A minibinder for the acetyltransferase WcaF

How can a small helical protein cover a greasy surface while also accommodating the charged groups beside it? That is the problem posed by this site on WcaF, a colanic acid biosynthesis acetyltransferase from Bacteroidota, where leucines and aromatic rings lie among lysines and arginines.

The target, possibly a single domain of the protein: MTSTKVNLSAYKPRKGLAGKGFYVLAPWYITHIVVFMNPFCTSYRLKRLLLKLFGAKLGKKVVIKPRVHIKYPWKLRIGDHCWIGEEVWIDNLDEVEIGSNVCLSQGAMLLCGNHDYSKPGFDLMTAGIRIEEGAWVGARATIVPGCHIGEHAVVQAGSVAGGSLKARTIYRGNPAVGIKDRSLGEA

The 65-residue starting binder: MSKEERRAAFRALVDFMARMFGFTPETEEIMKRLVDSDVEDEDDESDDKFYEENPDFLERVWGRQ

The predicted pose of the binder on its target:
């Protein structure tokens, strides 16, 4: 009986995934390489402008460090006063919405795509990510498809978070679990 | 770099992109309006106002031309 084997050759690419044609994808691909992946380009204003030109919705004072990957700017919203650290990877095959005052620390990954491990054809699945105001995603943390991070929640460095994370709660591990309430001191 | 110099540089970038990617004069003008708005963005306002006033921006700039 050989009824259930993985067969990657049966994979059928999802048509229309980007939601835009070559006319947008090619210019974005070139811009992404030349500006965003260029370690010598440190202008946050230039990166903010270019993302907006490609359809991202950005608030004011968004800092984007070098080597930040963004798959589809037109599927990205970022609120005011956000810090996007070096080598952050926003693989936004689906919508990513980030509130104001969010920090994505160095190397954090927002992954909107996954494959159905229950299907021999390795079918692509996508789901959005929502990160509420004031949240902090720690260095090299991985946020999986469909994750909703509540306001002022923390995902500690190196954690893998999915599902719904409660507001003002510190999460740790893989899978990330709430370990304590976040207490914010007075300014 | 002064605000005036940044506006000029970003508008020149849009000119370059227009030649590189074949933007229409209408598309180029719309993009330059976004440049001007972005350079003036010392205010509390987000890009939402721009997109509310230009609801077809993505289609006019990145749709079929």
């Amino acid at each position: 009986m050989t009824s259930t084997k993985v067969n990657l050759s049966a994979y059928k690419p999802r048509k229309g995934l980007a939601g835009k044609g070559f006319y947008v994808l090619a210019p974005w691909y070139i811009t992404h390489i030349v500006v965003f992946m260029n370690p010598f380009c440190t202008s946050y204003r230039l990166k903010r402008l270019l993302l907006k030109l490609f359809g991202a919705k950005l608030g004011k004072k968004v800092v984007i460090k070098p080597r930040v990957h963004i798959k589809y700017p037109w599927k990205l919203r970022i609120g005011d006063h956000c810090w996007i650290g070096e080598e952050v990877w926003i693989d936004n095959l689906d919508e990513v919405e980030i509130g104001s005052n969010v920090c994505l620390s160095q190397g954090a990954m927002l992954l909107c795509g996954n494959h159905d491990y229950s299907k021999p054809g390795f079918d692509l699945m996508t789901a959005g990510i929502r990160i509420e105001e004031g949240a902090w995603v720690g260095a090299r943390a991985t946020i999986v498809p469909g994750c909703h991070i509540g306001e002022h929640a923390v995902v500690q460095a190196g954690s893998v978070a999915g599902g719904s994370l409660k507001a003002r709660t510190i999460y740790r591990g893989n899978p990330a679990v709430g370990i304590k309430d976040r207490s914010l001191g007075e300014a | 770099m002064s605000k005036e110099e940044r506006r000029a540089a970003f508008r020149a970038l849009v000119d370059f992109m227009a030649r590189m990617f074949g933007f229409t004069p209408e598309t180029e003008e719309i993009m330059k309006r976004l440049v001007d708005s972005d350079v003036e963005d010392e205010d509390d306002e987000s890009d939402d106002k721009f997109y509310e006033e230009n609801p077809d921006f993505l289609e006019r700039v990145w749709g079929r031309q």

All structures and outcomes here come from computation, and none is measured in an assay. Each step alters the best design so far, called the incumbent, and is compared with it. Substitutions are always in the binder, and the residues they touch are the target's.

What happens with Asp44Asn and Leu58Met? Asp44, in a loop, grazes the target's Lys60, while Leu58, in helix 4, only brushes Lys20, Phe54, Gly55 and Trp74. The pair is expected to enhance affinity and is carried forward. Asn44 now rests against Lys60, and Met58 against Lys20, Phe54 and Gly55. Flexible methionine may settle where branched leucine cannot, though either substitution could be responsible.

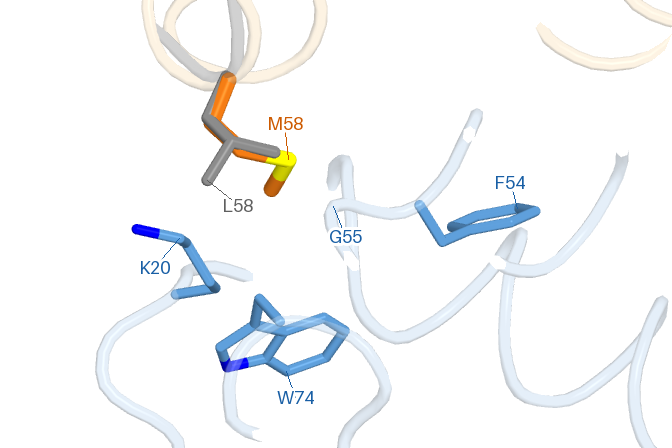
Leu58Met near the target's Lys20, Phe54, Gly55 and Trp74, with the old side chain gray, the new one orange and target residues blue. Dashes in these pictures mark polar contacts in a single prediction; some don't hold up in repeat predictions, and the text doesn't count them.

What does Phe57Tyr do in helix 4, where the ring lies against the target's Leu53? The variant is predicted to bind more tightly and becomes the incumbent. Tyr57 keeps that packing and adds a hydrogen bond to the Leu53 backbone, while the binder's Arg64 gains contact with Tyr23. The hydroxyl probably helps by anchoring a ring that already fits.

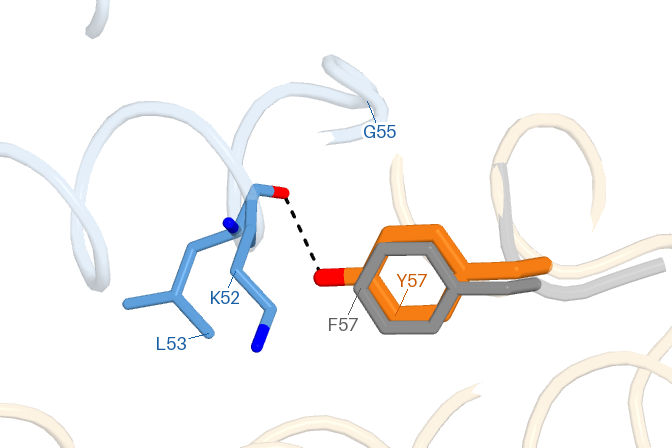
Phe57Tyr with the target's Lys52, Leu53 and Gly55.

How do Arg6Lys, Tyr51Glu and Met58Pro fare together? Arg6, in helix 1, leans on the target's like-charged Arg45. Tyr51, in helix 3, touches Lys57, and Met58 by now covers Lys20, Phe54, Gly55 and Trp74. Predicted affinity falls sharply, so the incumbent stays. No reliable binding arrangement emerges. Proline lacks the backbone NH that a helix uses and is a plausible culprit, but it is not tested alone.

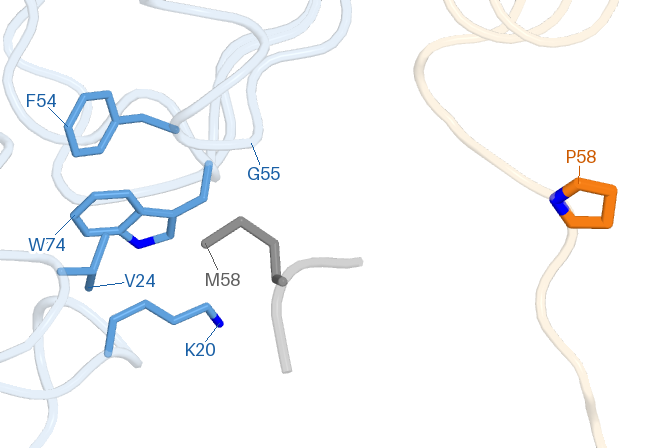
Met58Pro, laid onto the earlier design's pose, with the target's Lys20, Val24, Phe54, Gly55 and Trp74.

What about Ile30Ala, Tyr57Phe and Met58Val? The binder's Ile30, in helix 2, has no lasting target contact, whereas Tyr57 holds Leu53 and Met58 fills the patch around Phe54. This combination is expected to reduce affinity greatly and is dropped. The complex cannot be modelled with confidence. Losing the hydroxyl and shortening residue 58 may together loosen helix 4, and alanine might also weaken the binder's own core.

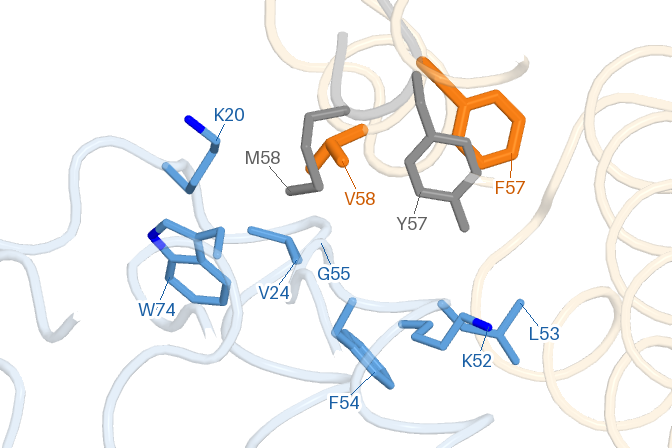
Met58Val and Tyr57Phe, laid onto the earlier design's pose, with target residues including Leu53, Phe54 and Trp74.

Where do Phe10Tyr, Ser37Ala and Asp47Ala lead? Phe10, in helix 1, contacts the target's Arg45, Leu46 and Leu49. Ser37, in helix 2, has no steady partner, and Asp47, in helix 3, forms a salt bridge with Lys52. The design is predicted to bind much more tightly, and all three are kept. Tyr10 stays on the leucines, and neither alanine holds the target. The binder's Asn44 gains hydrogen bonds to Lys52 and the backbone of target Leu58, and Tyr51 bonds to the Lys52 backbone, while Asp38 loses its salt bridge to Arg48. Removing Asp47 may free Lys52 for a better arrangement, although the credit cannot be divided.

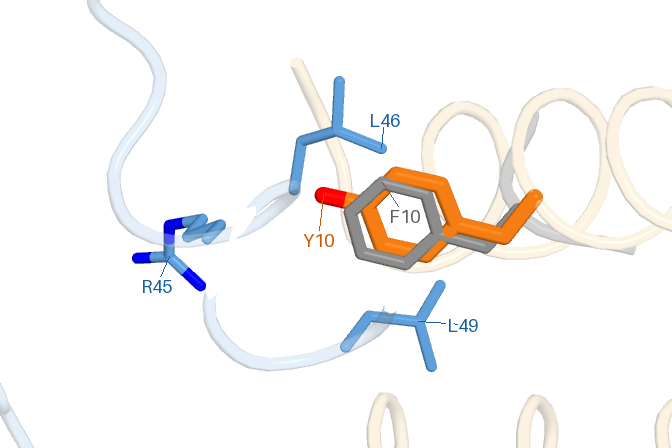
Phe10Tyr with the target's Arg45, Leu46 and Leu49.

What follows from Tyr10Arg, Tyr51Glu and Trp62Tyr? Tyr10 covers the target's Leu46 and Leu49, and Tyr51 engages Lys52 and Lys57. Trp62, in helix 4, spans Tyr23, Val24, Pro27 and Phe54 and hydrogen-bonds to the Leu53 backbone. A large loss of affinity is expected, and the incumbent stands. The prediction finds no dependable placement for the binder. Arginine would bring positive charge onto leucines beside Arg45, and tyrosine covers less than tryptophan, so several causes are possible.

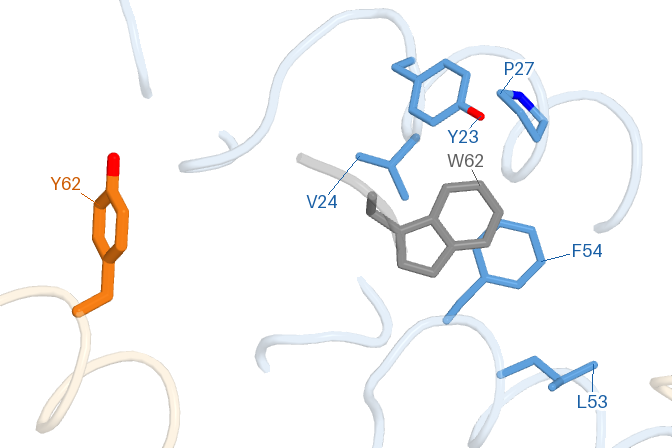
Trp62Tyr, laid onto the earlier design's pose, with the target's Tyr23, Val24, Pro27, Leu53 and Phe54.

How does the design respond to Asp15Ser, Glu42Asp and Tyr51Met? Asp15, in helix 1, has no regular target contact, the loop residue Glu42 pairs with the target's Arg45, and Tyr51 still engages Lys52 and Lys57. Tighter binding is predicted, making this the new incumbent. Asp42 preserves the salt bridge, while Ser15 and Met51 have no steady partners. The Tyr51 contacts thus appear dispensable, but the changes in contact do not explain the gain.

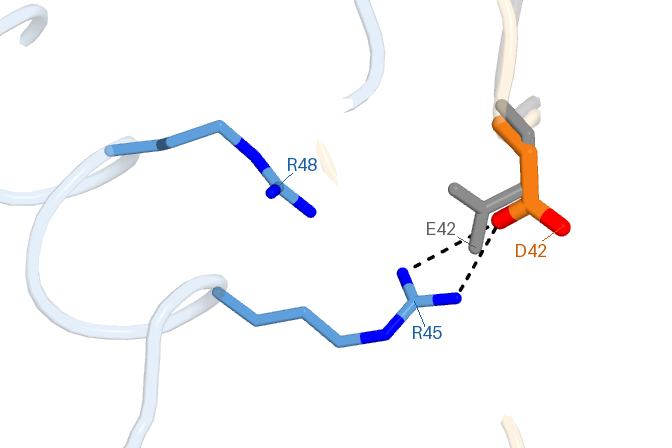
Glu42Asp with the target's Arg45 and Arg48.

What is the effect of Asp42Asn, which takes the charge out of the salt bridge with the target's Arg45? Predicted affinity is essentially unchanged, and Asp42 is retained. Asparagine hydrogen-bonds to the same arginine, suggesting that a well-placed polar group can serve here without a charge.

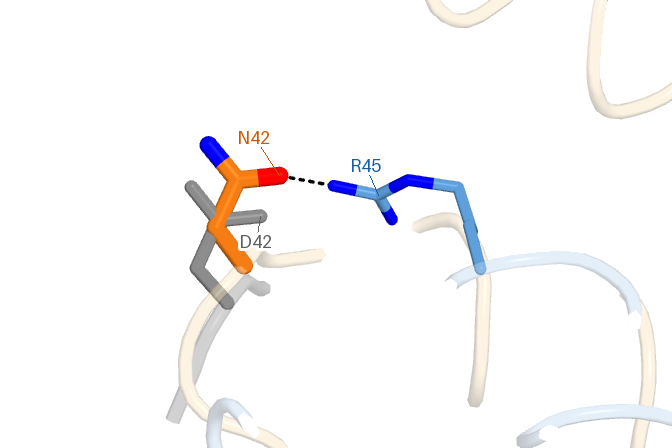
Asp42Asn with the target's Arg45.

What comes of Tyr10Phe, Asp42Gln and Asn44Leu? In the incumbent, Tyr10 both covers the target's leucines and hydrogen-bonds to the Leu46 backbone, and Asp42 pairs with Arg45. Asn44 bonds to Lys52 and the backbone of Leu58 and Gly59, and touches Lys60. The variant is predicted to bind far more weakly and is set aside. Phe10 packs against Arg45 and both leucines, but Gln42 loses its partner and Leu44 merely rests on Arg48. The binder's Asp38 regains its bridge to Arg48, apparently too little to offset the loop's lost polar contacts.

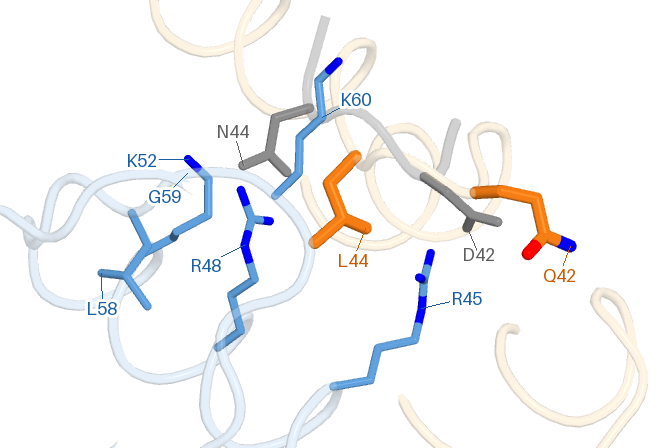
Asn44Leu and Asp42Gln with the target's Arg45, Arg48, Lys52, Leu58, Gly59 and Lys60.

What would Val14Ser, Leu34His and Gln65Trp do? Val14, in helix 1, skims the target's Leu53, Leu34 in helix 2 lies on Lys52 and Leu53, and the terminal Gln65 grazes Tyr23. They are expected to reduce affinity substantially, and none is kept. His34 retains both neighbours, while Ser14 and Trp65 make no lasting contact. The binder's Val35 moves from Leu49 to Leu53, Tyr10 stops packing on Leu46, and Trp62 leaves Tyr23. Polar groups near Leu53 may unsettle the surrounding nonpolar fit.

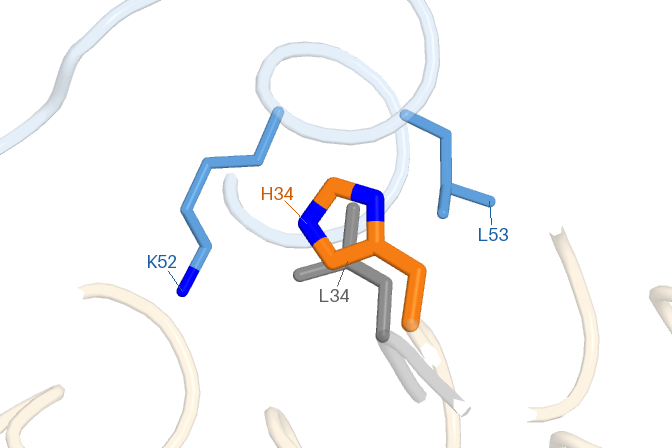
Leu34His with the target's Lys52 and Leu53.

How do Phe21His and Asp38Glu compare with the incumbent? Phe21, in helix 1, covers the target's Pro27 and Ile30, while Asp38, in helix 2, touches Leu49 and pairs with Lys52. Little change in affinity is expected, so the incumbent remains. His21 keeps only Pro27, whereas Glu38 preserves its contacts and also packs along Lys52. Both may be tolerated, or their effects may cancel.

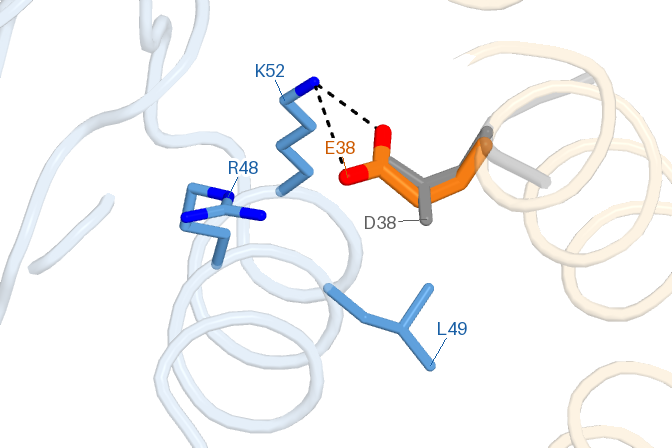
Asp38Glu with the target's Arg48, Leu49 and Lys52.

And Phe21Tyr with Asp43Glu and Gln65Glu? Phe21 sits on the target's Pro27 and Ile30, the loop residue Asp43 hardly reaches Lys60, and Gln65 brushes Tyr23. Much weaker binding is predicted, and the set is discarded. Glu43 gains a salt bridge to Lys60, Glu65 touches the target's Gly21, and Tyr21 loses Ile30. Histidine gives up that same contact in a variant with no net penalty, so the contacts leave this drop unexplained.

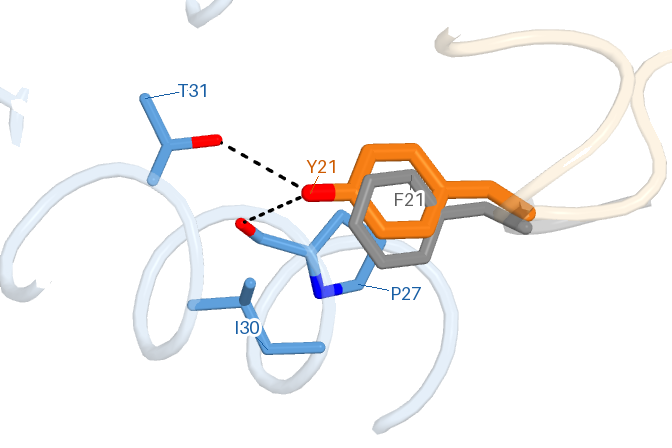
Phe21Tyr with the target's Pro27, Ile30 and Thr31.

What does Met17Tyr do in helix 1, where methionine meets the target's Phe54? Modelled affinity stays about level, and Met17 remains. Tyrosine keeps the Phe54 contact and adds a hydrogen bond to Thr31. The cost of stripping water from both hydroxyls may offset the new bond.

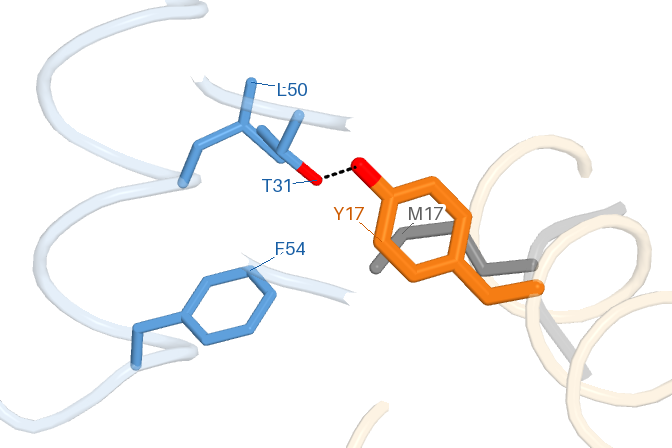
Met17Tyr with the target's Thr31, Leu50 and Phe54.

What happens when Tyr57Leu replaces the ring that packs against the target's Leu53 and bonds to its backbone? This single substitution is expected to reduce affinity severely and is not adopted. No trustworthy complex is predicted. Leucine offers neither a flat ring nor a hydroxyl, and since tyrosine also outperforms phenylalanine, this position probably benefits from both.

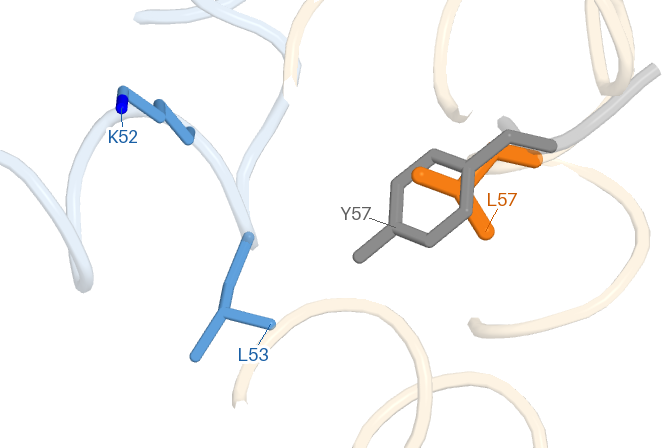
Tyr57Leu with the target's Lys52 and Leu53.

How do the loop substitutions Asp42Thr, Asn44Lys and Arg64Lys fare? The old residues engage, respectively, the target's Arg45, Lys52 with the Leu58 to Lys60 stretch, and Tyr23. The design is predicted to bind far more weakly, leaving the incumbent in place. The binder shifts, and none of the new side chains keeps a steady contact. Lys44 may be repelled by the target's lysines, though its share of the loss is unknown.

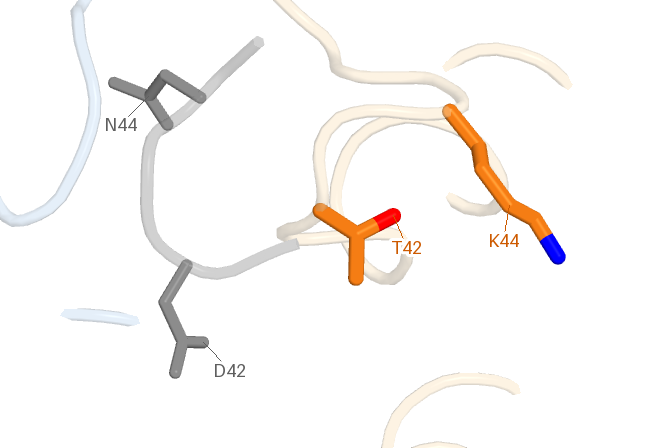
Asn44Lys and Asp42Thr, with the old binder laid onto the new pose and no target residue close enough to draw.

What is the result of Met31Ile in helix 2, where methionine lies against the target's Leu53? Expected affinity declines, so methionine stays. Ile31 still touches Leu53, but the binder's Leu34 loses contact with Lys52. Branching close to the backbone may disturb how this helix sits.

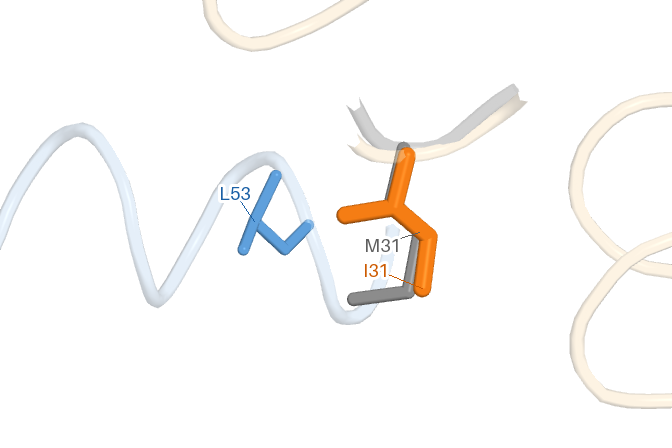
Met31Ile with the target's Leu53.

What does Tyr10Phe do alone, given that tyrosine covers the target's Leu46 and Leu49 and bonds to the Leu46 backbone? It is predicted to bind about as tightly, and Tyr10 is retained. Phe10 loses the hydrogen bond but covers Arg45 as well as both leucines. The ring seems to matter more than the hydroxyl, which suggests that the earlier gain with Phe10Tyr and loss with Tyr10Phe owe more to their companion substitutions.

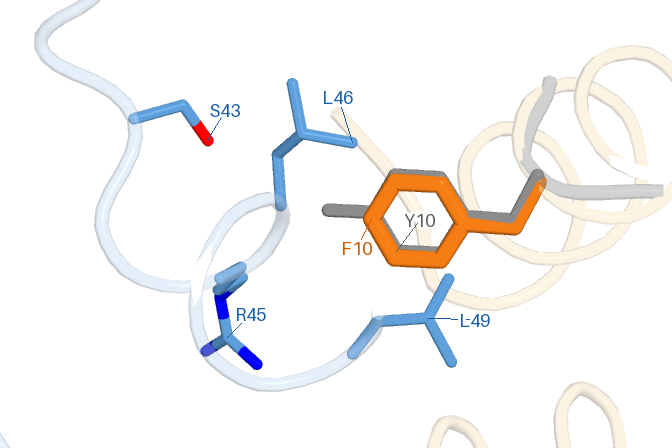
Tyr10Phe with the target's Ser43, Arg45, Leu46 and Leu49.

The best design overall carries Phe10Tyr, Asp15Ser, Ser37Ala, Glu42Asp, Asp44Asn, Asp47Ala, Tyr51Met, Phe57Tyr and Leu58Met. Its interface is modelled with confidence, and it is predicted to bind much more tightly than the start.

Its sequence: MSKEERRAAYRALVSFMARMFGFTPETEEIMKRLVDADVEDDDNESADKFMEENPDYMERVWGRQ

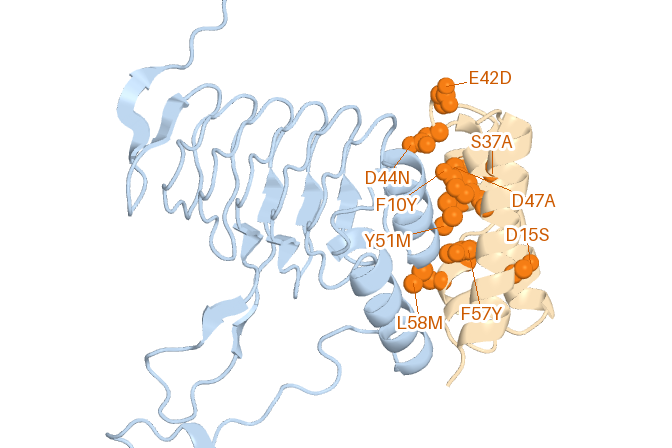
The whole final complex, with the target pale blue, the binder pale orange and side chains that differ from the start as orange spheres.

What, then, does this target want? The predictions favor nonpolar cover over its Leu53 and Phe54, with hydrogen bonds to the exposed backbone. In the binder, tyrosine at 57 has the clearest support, and flexible methionine is preferred to isoleucine at 31. Leu34, Met58 and Trp62 look worth preserving, though they are only changed in combinations. Position 10 suits either phenylalanine or tyrosine over the target's Leu46 and Leu49, and position 17 accepts methionine or tyrosine.

Along the charged edge, the predictions favor aspartate or asparagine at binder position 42 for the target's Arg45, an acid at 38 for Lys52, and asparagine at 44 for Lys52 and the nearby backbone. They argue against leucine at 57 and, less directly, against proline in helix 4, polar replacements at 14 and 34, and positive charge at 10 or 44. An extra salt bridge or hydrogen bond is not by itself a reason to expect tighter binding.